# Replacing residues in a minibinder against a DUF402 domain protein

The target is the DUF402 domain-containing protein from *Kribbella*.

Target sequence: MHDDRVLMDYDFHPDESSVRIFRTPDRGVLRLDNQIVVTEALYDDAVLRHYAFADTWFKVNVTTDLAGNLVETGDAGQRFAFNCDIATPMERAAASTFGVDLFIDVLVRDDATSYIVGDQDEFEQAIEHGLISRAEQQGARDGLRHLLELIERGRLLVWLHEIAPFAACRPPTSPPMTRGPVPRRLQPEVRRTWASSPVS

Starting binder sequence: MKTLSEKVKEALEEAYKVVEEKYGNLLKTTPEEVFEEYKNRVKNGEDEKEVAEDVLWDVLIELEPYLPPEIVQKFFKILE

The predicted pose of the binder on its target:
């Protein structure tokens, strides 16, 4: 990749009128292939690592220190080291990734096994308002089941580490999130996940 | 007041110029070739707004990592 480049991540929340755009400088890109993208950036005093997958209905954000140790964040009643979002499988085009957030999240403690599932009511409202398709509803439920099995079997951290080891790092500072018009490829009825799942 | 076609042409020219100046060997086409295809699609009966969206998003996907934010914002204004 070129020295001045960034990886663009287009994250569409279907209840919003704009897409969220995250930029990661190239030196913060740990893995970039058709199946898996892993990025890191420094946010305040913590490293935020993001995992996106072409074959699963979730993505994972992990918070570490500069030595690669898990760090909990959030308020006293909602501490977590992993913030996992149920979302459509990552779609790649050139140096960009695209996904649709499906509302459900799973917050996991730094033991990698204690968790809570959030925002089921937002998911149900999105269904009621036609913001996500029937195929996407099924994908979200399958993704949640898959993610919870990884967590409950104690496999989440090992799996993420095998994809990209947690080690001492010097990631770039994260640019602020920006917003833009929703790409046509992410809109209802047009996006590839609307009528069927892109994965078996 | 500029037409949609004029806005598309200017955005393409500005974006390709910036990328060419910093990264010339990365370009596979020219703004003139891209705009000619835009015009041909409209001439052949495709909806101009849909053609503009297709063309500008294809260009953004390829070039946005190299573009300064102010140029990306010009694309976004057309796409609104």
């Amino acid at each position: 990749m070129h020295d001045d480049r960034v990886l663009m991540d287009y994250d569409f929340h279907p209840d919003e009128s704009s897409v969220r755009i995250f930029r990661t400088p190239d030196r913060g890109v740990l893995r970039l292939d058709n199946q898996i993208v892993v990025t890191e950036a420094l946010y305040d005093d913590a490293v935020l690592r993001h995992y996106a997958f072409a074959d699963t209905w979730f993505k994972v954000n992990v918070t570490t220190d500069l030595a690669g140790n898990l760090v909990e964040t959030g308020d006293a009643g909602q501490r977590f080291a992993f913030n996992c979002d149920i979302a459509t499988p990552m779609e790649r085009a050139a140096a960009s990734t695209f996904g649709v957030d499906l509302f459900i999240d799973v917050l996991v403690r730094d033991d990698a096994t204690s968790y809570i599932v959030g925002d089921q009511d937002e998911f149900e409202q999105a269904i009621e308002h036609g913001l996500i398709s029937r195929a996407e509803q099924q994908g979200a439920r399958d993704g949640l089941r898959h993610l919870l099995e990884l967590i409950e079997r104690g496999r989440l951290l090992v799996w993420l580490h095998e994809i990209a080891p947690f080690a001492a790092c010097r990631p770039p500072t994260s640019p602020p999130m920006t917003r833009g018009p929703v790409p046509r490829r992410l809109q209802p009825e047009v996006r590839r996940t609307w009528a069927s799942s892109p994965v078996s | 007041m500029k037409t949609l076609s004029e806005k598309v042409k200017e955005a393409l020219e500005e974006a390709y110029k910036v990328v060419e100046e910093k990264y010339g060997n990365l370009l596979k086409t020219t703004p003139e070739e891209v705009f000619e295809e835009y015009k041909n699609r409209v001439k052949n009966g495709e909806d101009e707004k849909e053609v503009a969206e297709d063309v500008l998003w294809d260009v953004l996907i390829e070039l946005e990592p190299y573009l300064p934010p102010e140029i990306v914002q010009k694309f976004f204004k057309i796409l609104e």

Every structure and every outcome below was computed; nothing here was measured at the bench.

## Lys22Arg/Pro65Gly/Glu80Arg

According to the prediction, the Lys22Arg/Pro65Gly/Glu80Arg variant bound the target worse than the template, which here was the starting design. Position 22 lies in helix 1, position 65 in helix 3 and position 80 in the loop at the chain's end. Neither the template nor the variant settled into a dependable modelled pose, so no contacts can be compared. Arginine keeps lysine's positive charge, while Glu80Arg reverses a charge. Glycine, with no side chain, may have made helix 3 more flexible, but the three effects cannot be separated. The template stayed as it was.

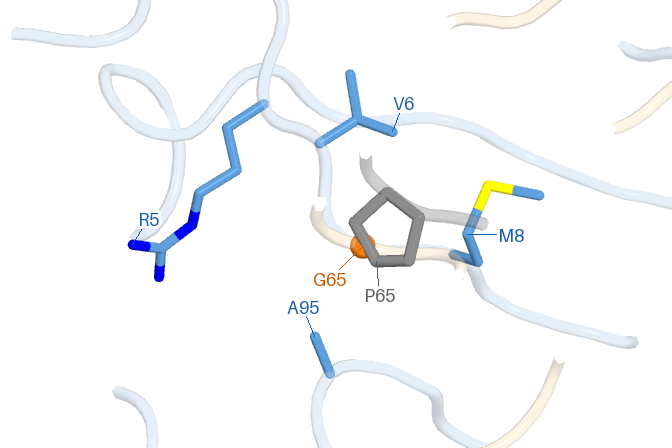
Close-up of Pro65Gly, with the old side chain in gray, the new one in orange and target residues Arg5, Val6, Met8 and Ala95 in blue. Only one of the repeated predictions is pictured each time, with dashes for its possible hydrogen bonds; the description keeps to bonds found in a majority of the models.

## Glu62Tyr/Pro65Thr/Val72Leu

The modeled complex suggested that Glu62Tyr/Pro65Thr/Val72Leu, versus the template, loosened binding to the target. Positions 62 and 65 are in helix 3, and position 72 is in helix 4. Tyrosine put a bulky aromatic ring where a negative charge had been, threonine exchanged a compact ring for a small polar side chain, and leucine only slightly enlarged a nonpolar one. Once more the pose was unreliable before and after, so the contacts do not explain the result. The template was kept.

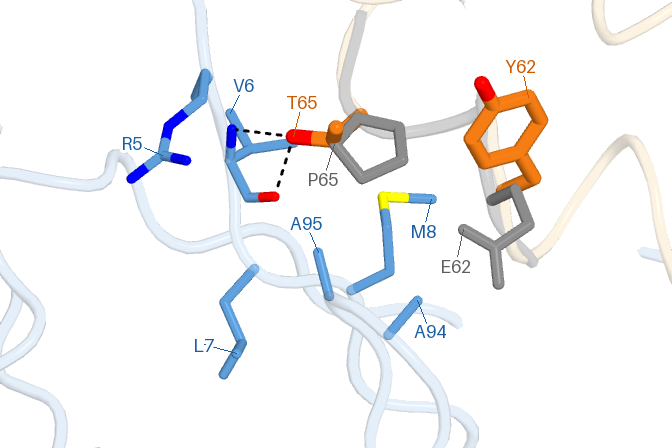
Close-up of Glu62Tyr and Pro65Thr beside target residues Arg5, Val6, Leu7, Met8, Ala94 and Ala95.

## Lys22Asp/Glu53Gln

Once Lys22Asp/Glu53Gln was in the sequence, affinity was expected to be lower than the template's. The first replacement, in helix 1, turned a positive charge into a negative one. The second, in helix 3, removed a negative charge but kept a polar side chain of similar size. With no trustworthy pose on either side, any reason is tentative: the target's first residues include Asp3 and Asp4, and an acidic residue at position 22 could have been repelled by them. The template did not change.

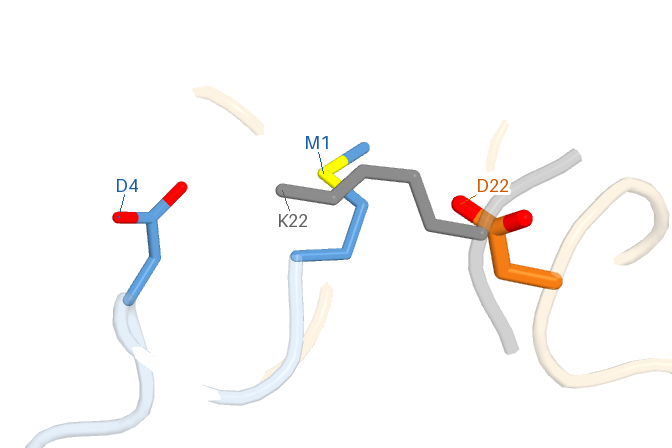
Close-up of Lys22Asp beside target residues Met1 and Asp4.

## Leu26Glu/Ile61Lys

Status of Leu26Glu/Ile61Lys: predicted affinity diminished versus the template. Leu26 sits in a loop and Ile61 in helix 3. Both replacements put a charged side chain where a nonpolar one had been, one negative and one positive. Charged groups are costly to bury, which may have counted against this design, although the models gave no reliable contacts to confirm it. The template was retained.

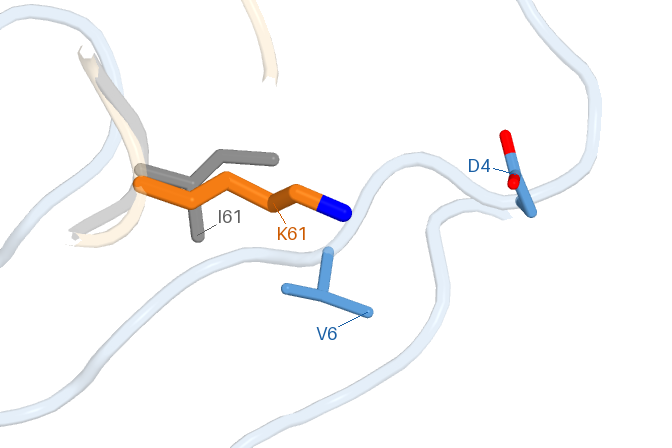
Close-up of Ile61Lys, with the old binder laid onto the new pose, beside target residues Asp4 and Val6.

## Glu64Ala/Leu79Ala

The interaction made by the Glu64Ala/Leu79Ala variant gained a great deal of strength over the template, by the computed ranking. Position 64 is in helix 3 and position 79 in helix 4. The template had offered no dependable pose, whereas in this design Ala64 lightly grazed the target's Met8 and Tyr10. Ala79 made no lasting contact. A small, uncharged side chain may suit the surface around Met8 better than glutamate did, but the two replacements came together and the gain cannot be divided between them. Both were carried forward, and this design became the template.

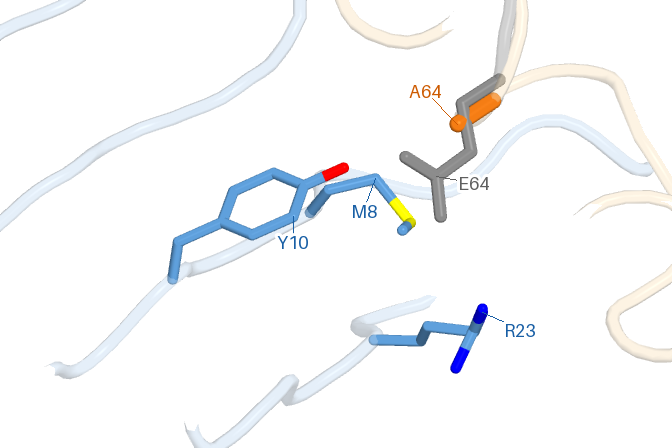
Close-up of Glu64Ala beside target residues Met8, Tyr10 and Arg23.

## Pro65Gly/Pro69Glu

Binding strength for the Pro65Gly/Pro69Glu variant seemed far lower than for the template, as predicted. In the template, Pro65 in helix 3 shared a backbone-to-backbone hydrogen bond with the target's Val6 and rested against Met8 and Ala95. Pro69 in helix 4 lay against the target's Arg23. In the variant the pose was no longer dependable, so neither set of contacts could be relied on. Glycine's missing side chain may have cost nonpolar contact, but the part played by Glu69 remains unknown. Neither replacement was kept.

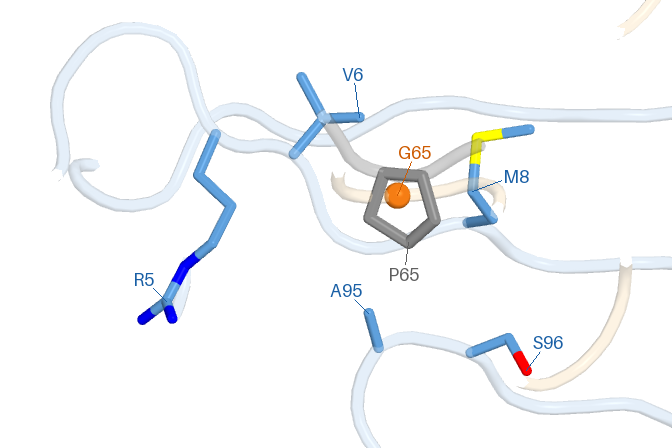
Close-up of Pro65Gly beside target residues Arg5, Val6, Met8, Ala95 and Ser96.

## Ser5Ala/Pro65Gly/Glu80Arg

According to the prediction, the Ser5Ala/Pro65Gly/Glu80Arg variant bound the target far worse than the template. Ser5 in helix 1 and Glu80 in the end loop had made no lasting contact with the target. Pro65 had, through its backbone bond to Val6 and its packing against Met8 and Ala95. The variant lost its reliable pose. Position 65 was the only one of the three with contacts to lose, which makes it the likelier source of the damage, though not a proven one. The template carried on unchanged.

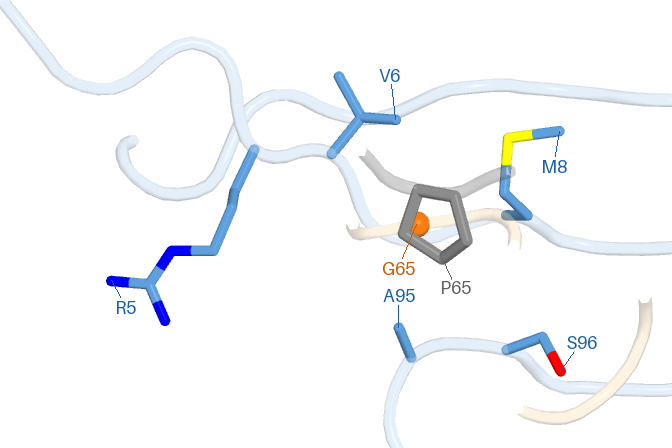
Close-up of Pro65Gly beside target residues Arg5, Val6, Met8, Ala95 and Ser96.

## Lys7Glu/Pro69Glu/Ala79Leu

The modeled complex suggested that Lys7Glu/Pro69Glu/Ala79Leu, versus the template, tightened binding to the target by a large margin. In helix 1, position 7 made no lasting contact with either side chain. In helix 4, Glu69 lay against the target's Arg23 just as Pro69 had. Ala79 had touched nothing steadily, but Leu79 reached the target's Pro181. That added nonpolar contact may have helped, although the gain belongs to the three replacements together. Ala79Leu also restored the residue of the starting design, so the earlier change to alanine was not needed for strong predicted binding. All three were carried forward into a new template.

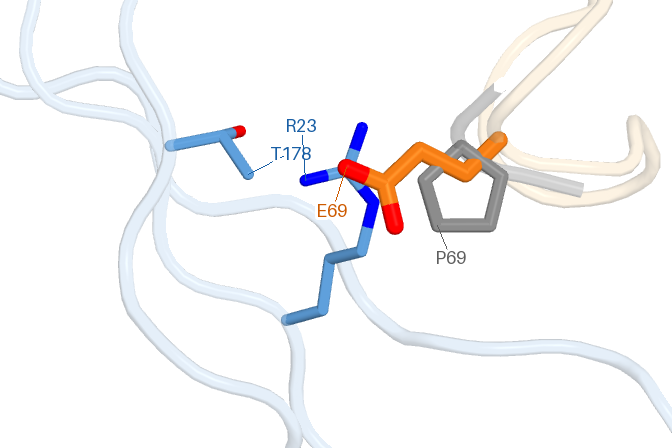
Close-up of Pro69Glu beside target residues Arg23 and Thr178.

## Pro65Gly/Glu80Arg

Once Pro65Gly/Glu80Arg was in the sequence, affinity was expected to be far lower than the template's. This time the pose held. Gly65 kept the backbone bond to the target's Val6 but lost the contacts with Met8 and Ala95. The binder's neighboring Tyr66 moved against Ala95, while Glu69 lost its contact with Arg23. Position 80 touched nothing steadily before or after. The likeliest reason is that glycine has no side chain with which to cover Met8. The template stayed in place.

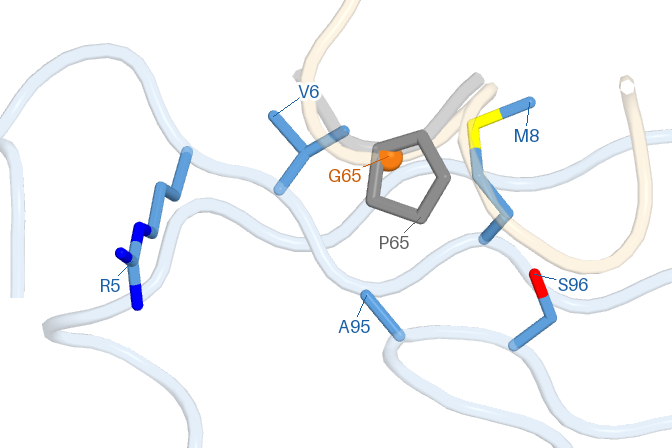
Close-up of Pro65Gly beside target residues Arg5, Val6, Met8, Ala95 and Ser96.

## Lys22Arg/Pro65Gly/Glu80Arg on the current template

Status of Lys22Arg/Pro65Gly/Glu80Arg: predicted affinity greatly diminished versus the template. Arg22 preserved the salt bridge that Lys22 had made with the target's Asp4, as expected when one positive charge replaces another. Gly65 again kept its backbone bond to Val6 and lost Met8 and Ala95, and position 80 stayed free of lasting contact. Elsewhere on the binder, Tyr23 gained Arg5, the backbone of Ile61 bonded to Ser96, and Tyr66 met Ala95, while Glu69 lost Arg23. The new contacts evidently did not compensate in the prediction, perhaps because proline's nonpolar surface was missing. The template was unchanged.

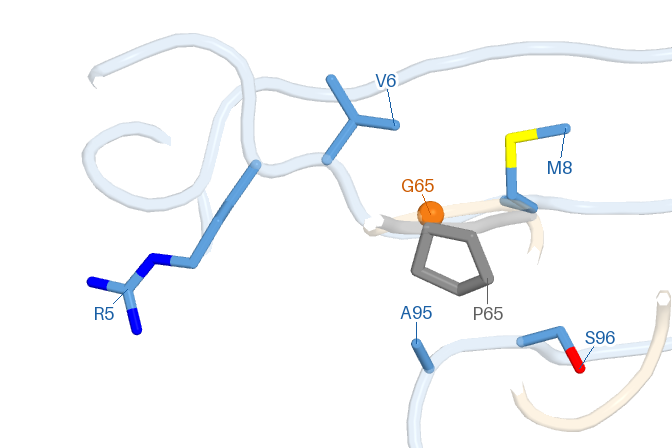
Close-up of Pro65Gly beside target residues Arg5, Val6, Met8, Ala95 and Ser96.

## Asp58His/Glu62Met

The interaction made by the Asp58His/Glu62Met variant lost much of its strength against the template, by the computed ranking. Both positions are in helix 3. Asp58 had formed a salt bridge with the target's Arg185, and His58 made no lasting contact. Position 62 only skimmed Ala94, whether it held glutamate or methionine. Tyr23 gained Arg5 and Glu69 lost Arg23. Losing a negative charge opposite Arg185 is a plausible cause, though the pair was not separated. Neither replacement was kept.

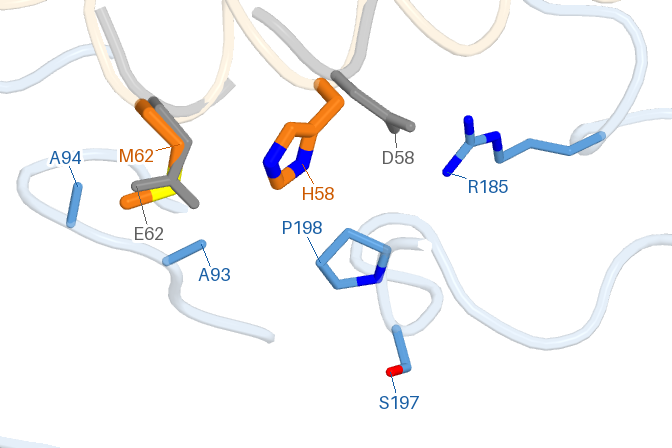
Close-up of Asp58His and Glu62Met beside target residues Ala93, Ala94, Arg185, Ser197 and Pro198.

## Glu50Pro/Glu53Pro/Ile61Ser

Binding strength for the Glu50Pro/Glu53Pro/Ile61Ser variant seemed far lower than for the template, as predicted. All three positions are in helix 3. In the template, Glu50 and Glu53 both formed salt bridges with the target's Arg184. Glu50 also bonded to Arg184 through its own backbone, and the side chain of Glu53 bonded to the backbone of Arg184 and lay against Pro183. Ile61 rested on Phe98. The variant had no dependable pose. Removing two negative charges that faced an arginine probably hurt, but the share of each replacement is unknown. The template remained.

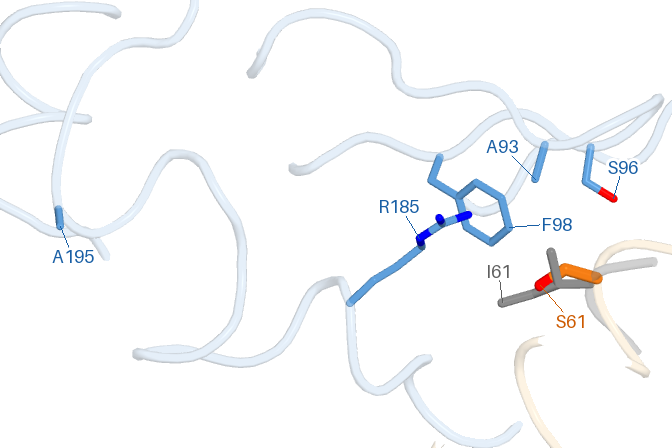
Close-up of Ile61Ser beside target residues Ala93, Ser96, Phe98, Arg185 and Ala195.

## Glu62Thr/Pro65Lys/Glu69Ser

According to the prediction, the Glu62Thr/Pro65Lys/Glu69Ser variant bound the target far worse than the template. Glu62 had only skimmed Ala94, so it had little to lose. Pro65 had its backbone bond to Val6 and its nonpolar contacts with Met8 and Ala95, and Glu69 lay against Arg23. None of these could be placed reliably in the variant. A long charged lysine is a poor substitute for a compact nonpolar ring, which may be part of the reason. The template was retained.

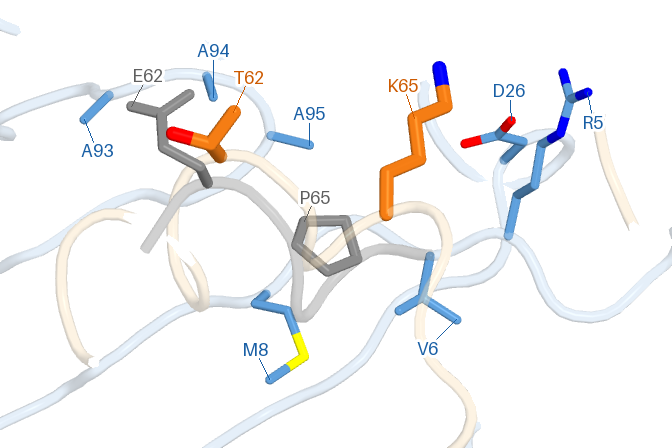
Close-up of Pro65Lys and Glu62Thr beside target residues Arg5, Val6, Met8, Asp26, Ala93, Ala94 and Ala95.

## Glu53Ser/Ile61Phe

The modeled complex suggested that Glu53Ser/Ile61Phe, versus the template, greatly loosened binding to the target. Ser53 kept a side-chain hydrogen bond to the backbone of Arg184 and lay against that residue, but lost the salt bridge and the contact with Pro183. Phe61 touched far more than Ile61 had: Tyr10, Arg92, Ala93, Ser96, Thr97, Phe98 and Ala195, plus a backbone bond to Ser96. Tyr23 also gained Arg5. Against this, Asp54 lost its salt bridge with Arg184, and Glu69 lost Arg23. Weaker charge pairing at Arg184 may have outweighed the wider aromatic contact. The template did not change.

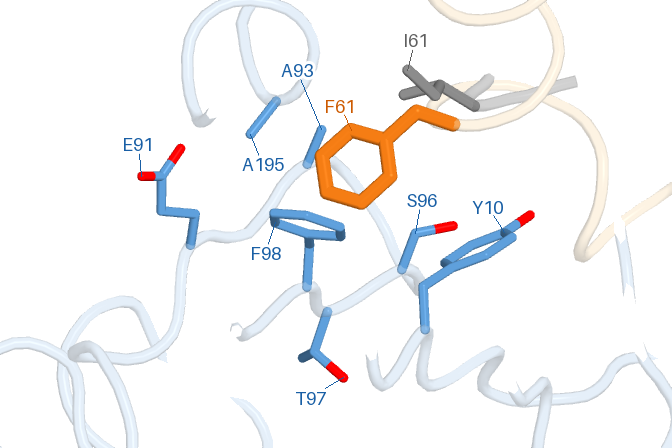
Close-up of Ile61Phe beside target residues Tyr10, Glu91, Ala93, Ser96, Thr97, Phe98 and Ala195.

## Gln73Leu/Phe76Trp

Once Gln73Leu/Phe76Trp was in the sequence, affinity was expected to be far lower than the template's. Both positions are in helix 4. Gln73 had skimmed Thr178 and Arg179, and Leu73 made no lasting contact. Trp76 met the same target residues as Phe76: Ile21, Gly180 and Pro181. Glu69 lost Arg23. These modest changes do not fully explain so large a drop, though the bulkier tryptophan may have fitted less well. Neither replacement was kept.

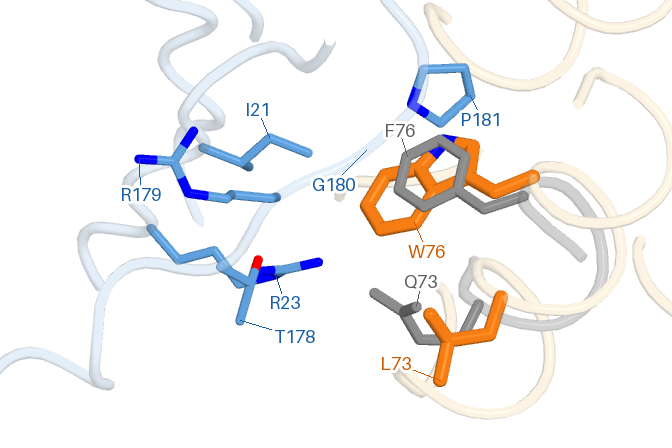
Close-up of Phe76Trp and Gln73Leu beside target residues Ile21, Arg23, Thr178, Arg179, Gly180 and Pro181.

## The best design

The best predicted design was Lys7Glu/Pro69Glu/Ala79Leu, built on Glu64Ala/Leu79Ala. It differs from the starting sequence at three positions: Lys7Glu, Glu64Ala and Pro69Glu. Its predicted affinity was far higher than the starting design's, and its modelled interface was confident.

Final binder sequence: MKTLSEEVKEALEEAYKVVEEKYGNLLKTTPEEVFEEYKNRVKNGEDEKEVAEDVLWDVLIELAPYLPEEIVQKFFKILE

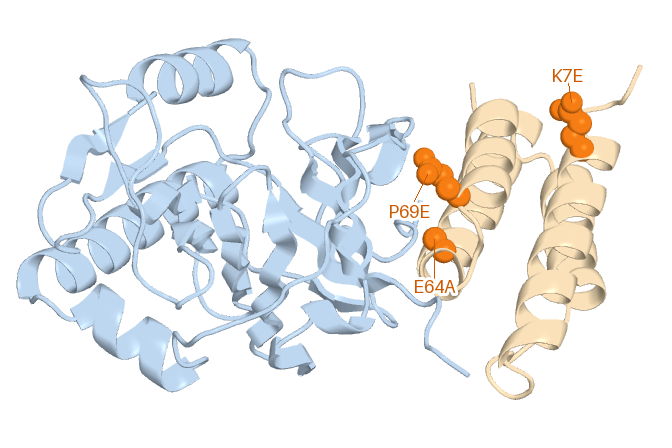
The whole final complex, with the target in pale blue, the binder in pale orange and the side chains that differ from the start as orange spheres.

## What this target wants from a binder

The predictions favor a negatively charged face on helix 3. Glu50, Glu53 and Asp54 pair with the target's Arg184, and Asp58 pairs with Arg185. Every design that removed one of these acids at 50, 53 or 58 ranked lower, though always alongside another replacement. In helix 1, a positive charge at position 22 suits Asp4. Arginine kept that salt bridge, and the loss seen with it cannot be pinned on position 22.

Further along helix 3, the predictions favor nonpolar side chains of the right size. Pro65 is the clearest case: glycine, threonine and lysine all appeared only in designs that ranked lower, and glycine lost the contacts with Met8 and Ala95 even where the backbone bond to Val6 survived. Position 65 was never changed alone, so some doubt remains. Ile61 meets Phe98, and lysine, serine and phenylalanine there all came with losses. Small Ala64 sits against Met8, and Trp57, which was never varied, covers Tyr10, Pro181 and Pro183.

On helix 4, Phe76 and Leu79 supply nonpolar contact around Pro181, and Glu69 places a negative charge beside Arg23. A larger ring at position 76 is not favored on present evidence.

What to avoid, then, is stripping acids from the arginine-facing side of helix 3, replacing Pro65, and assuming that more contacts mean tighter binding. Phe61 touched much more of the target than Ile61 did, yet its design was predicted to bind far less well.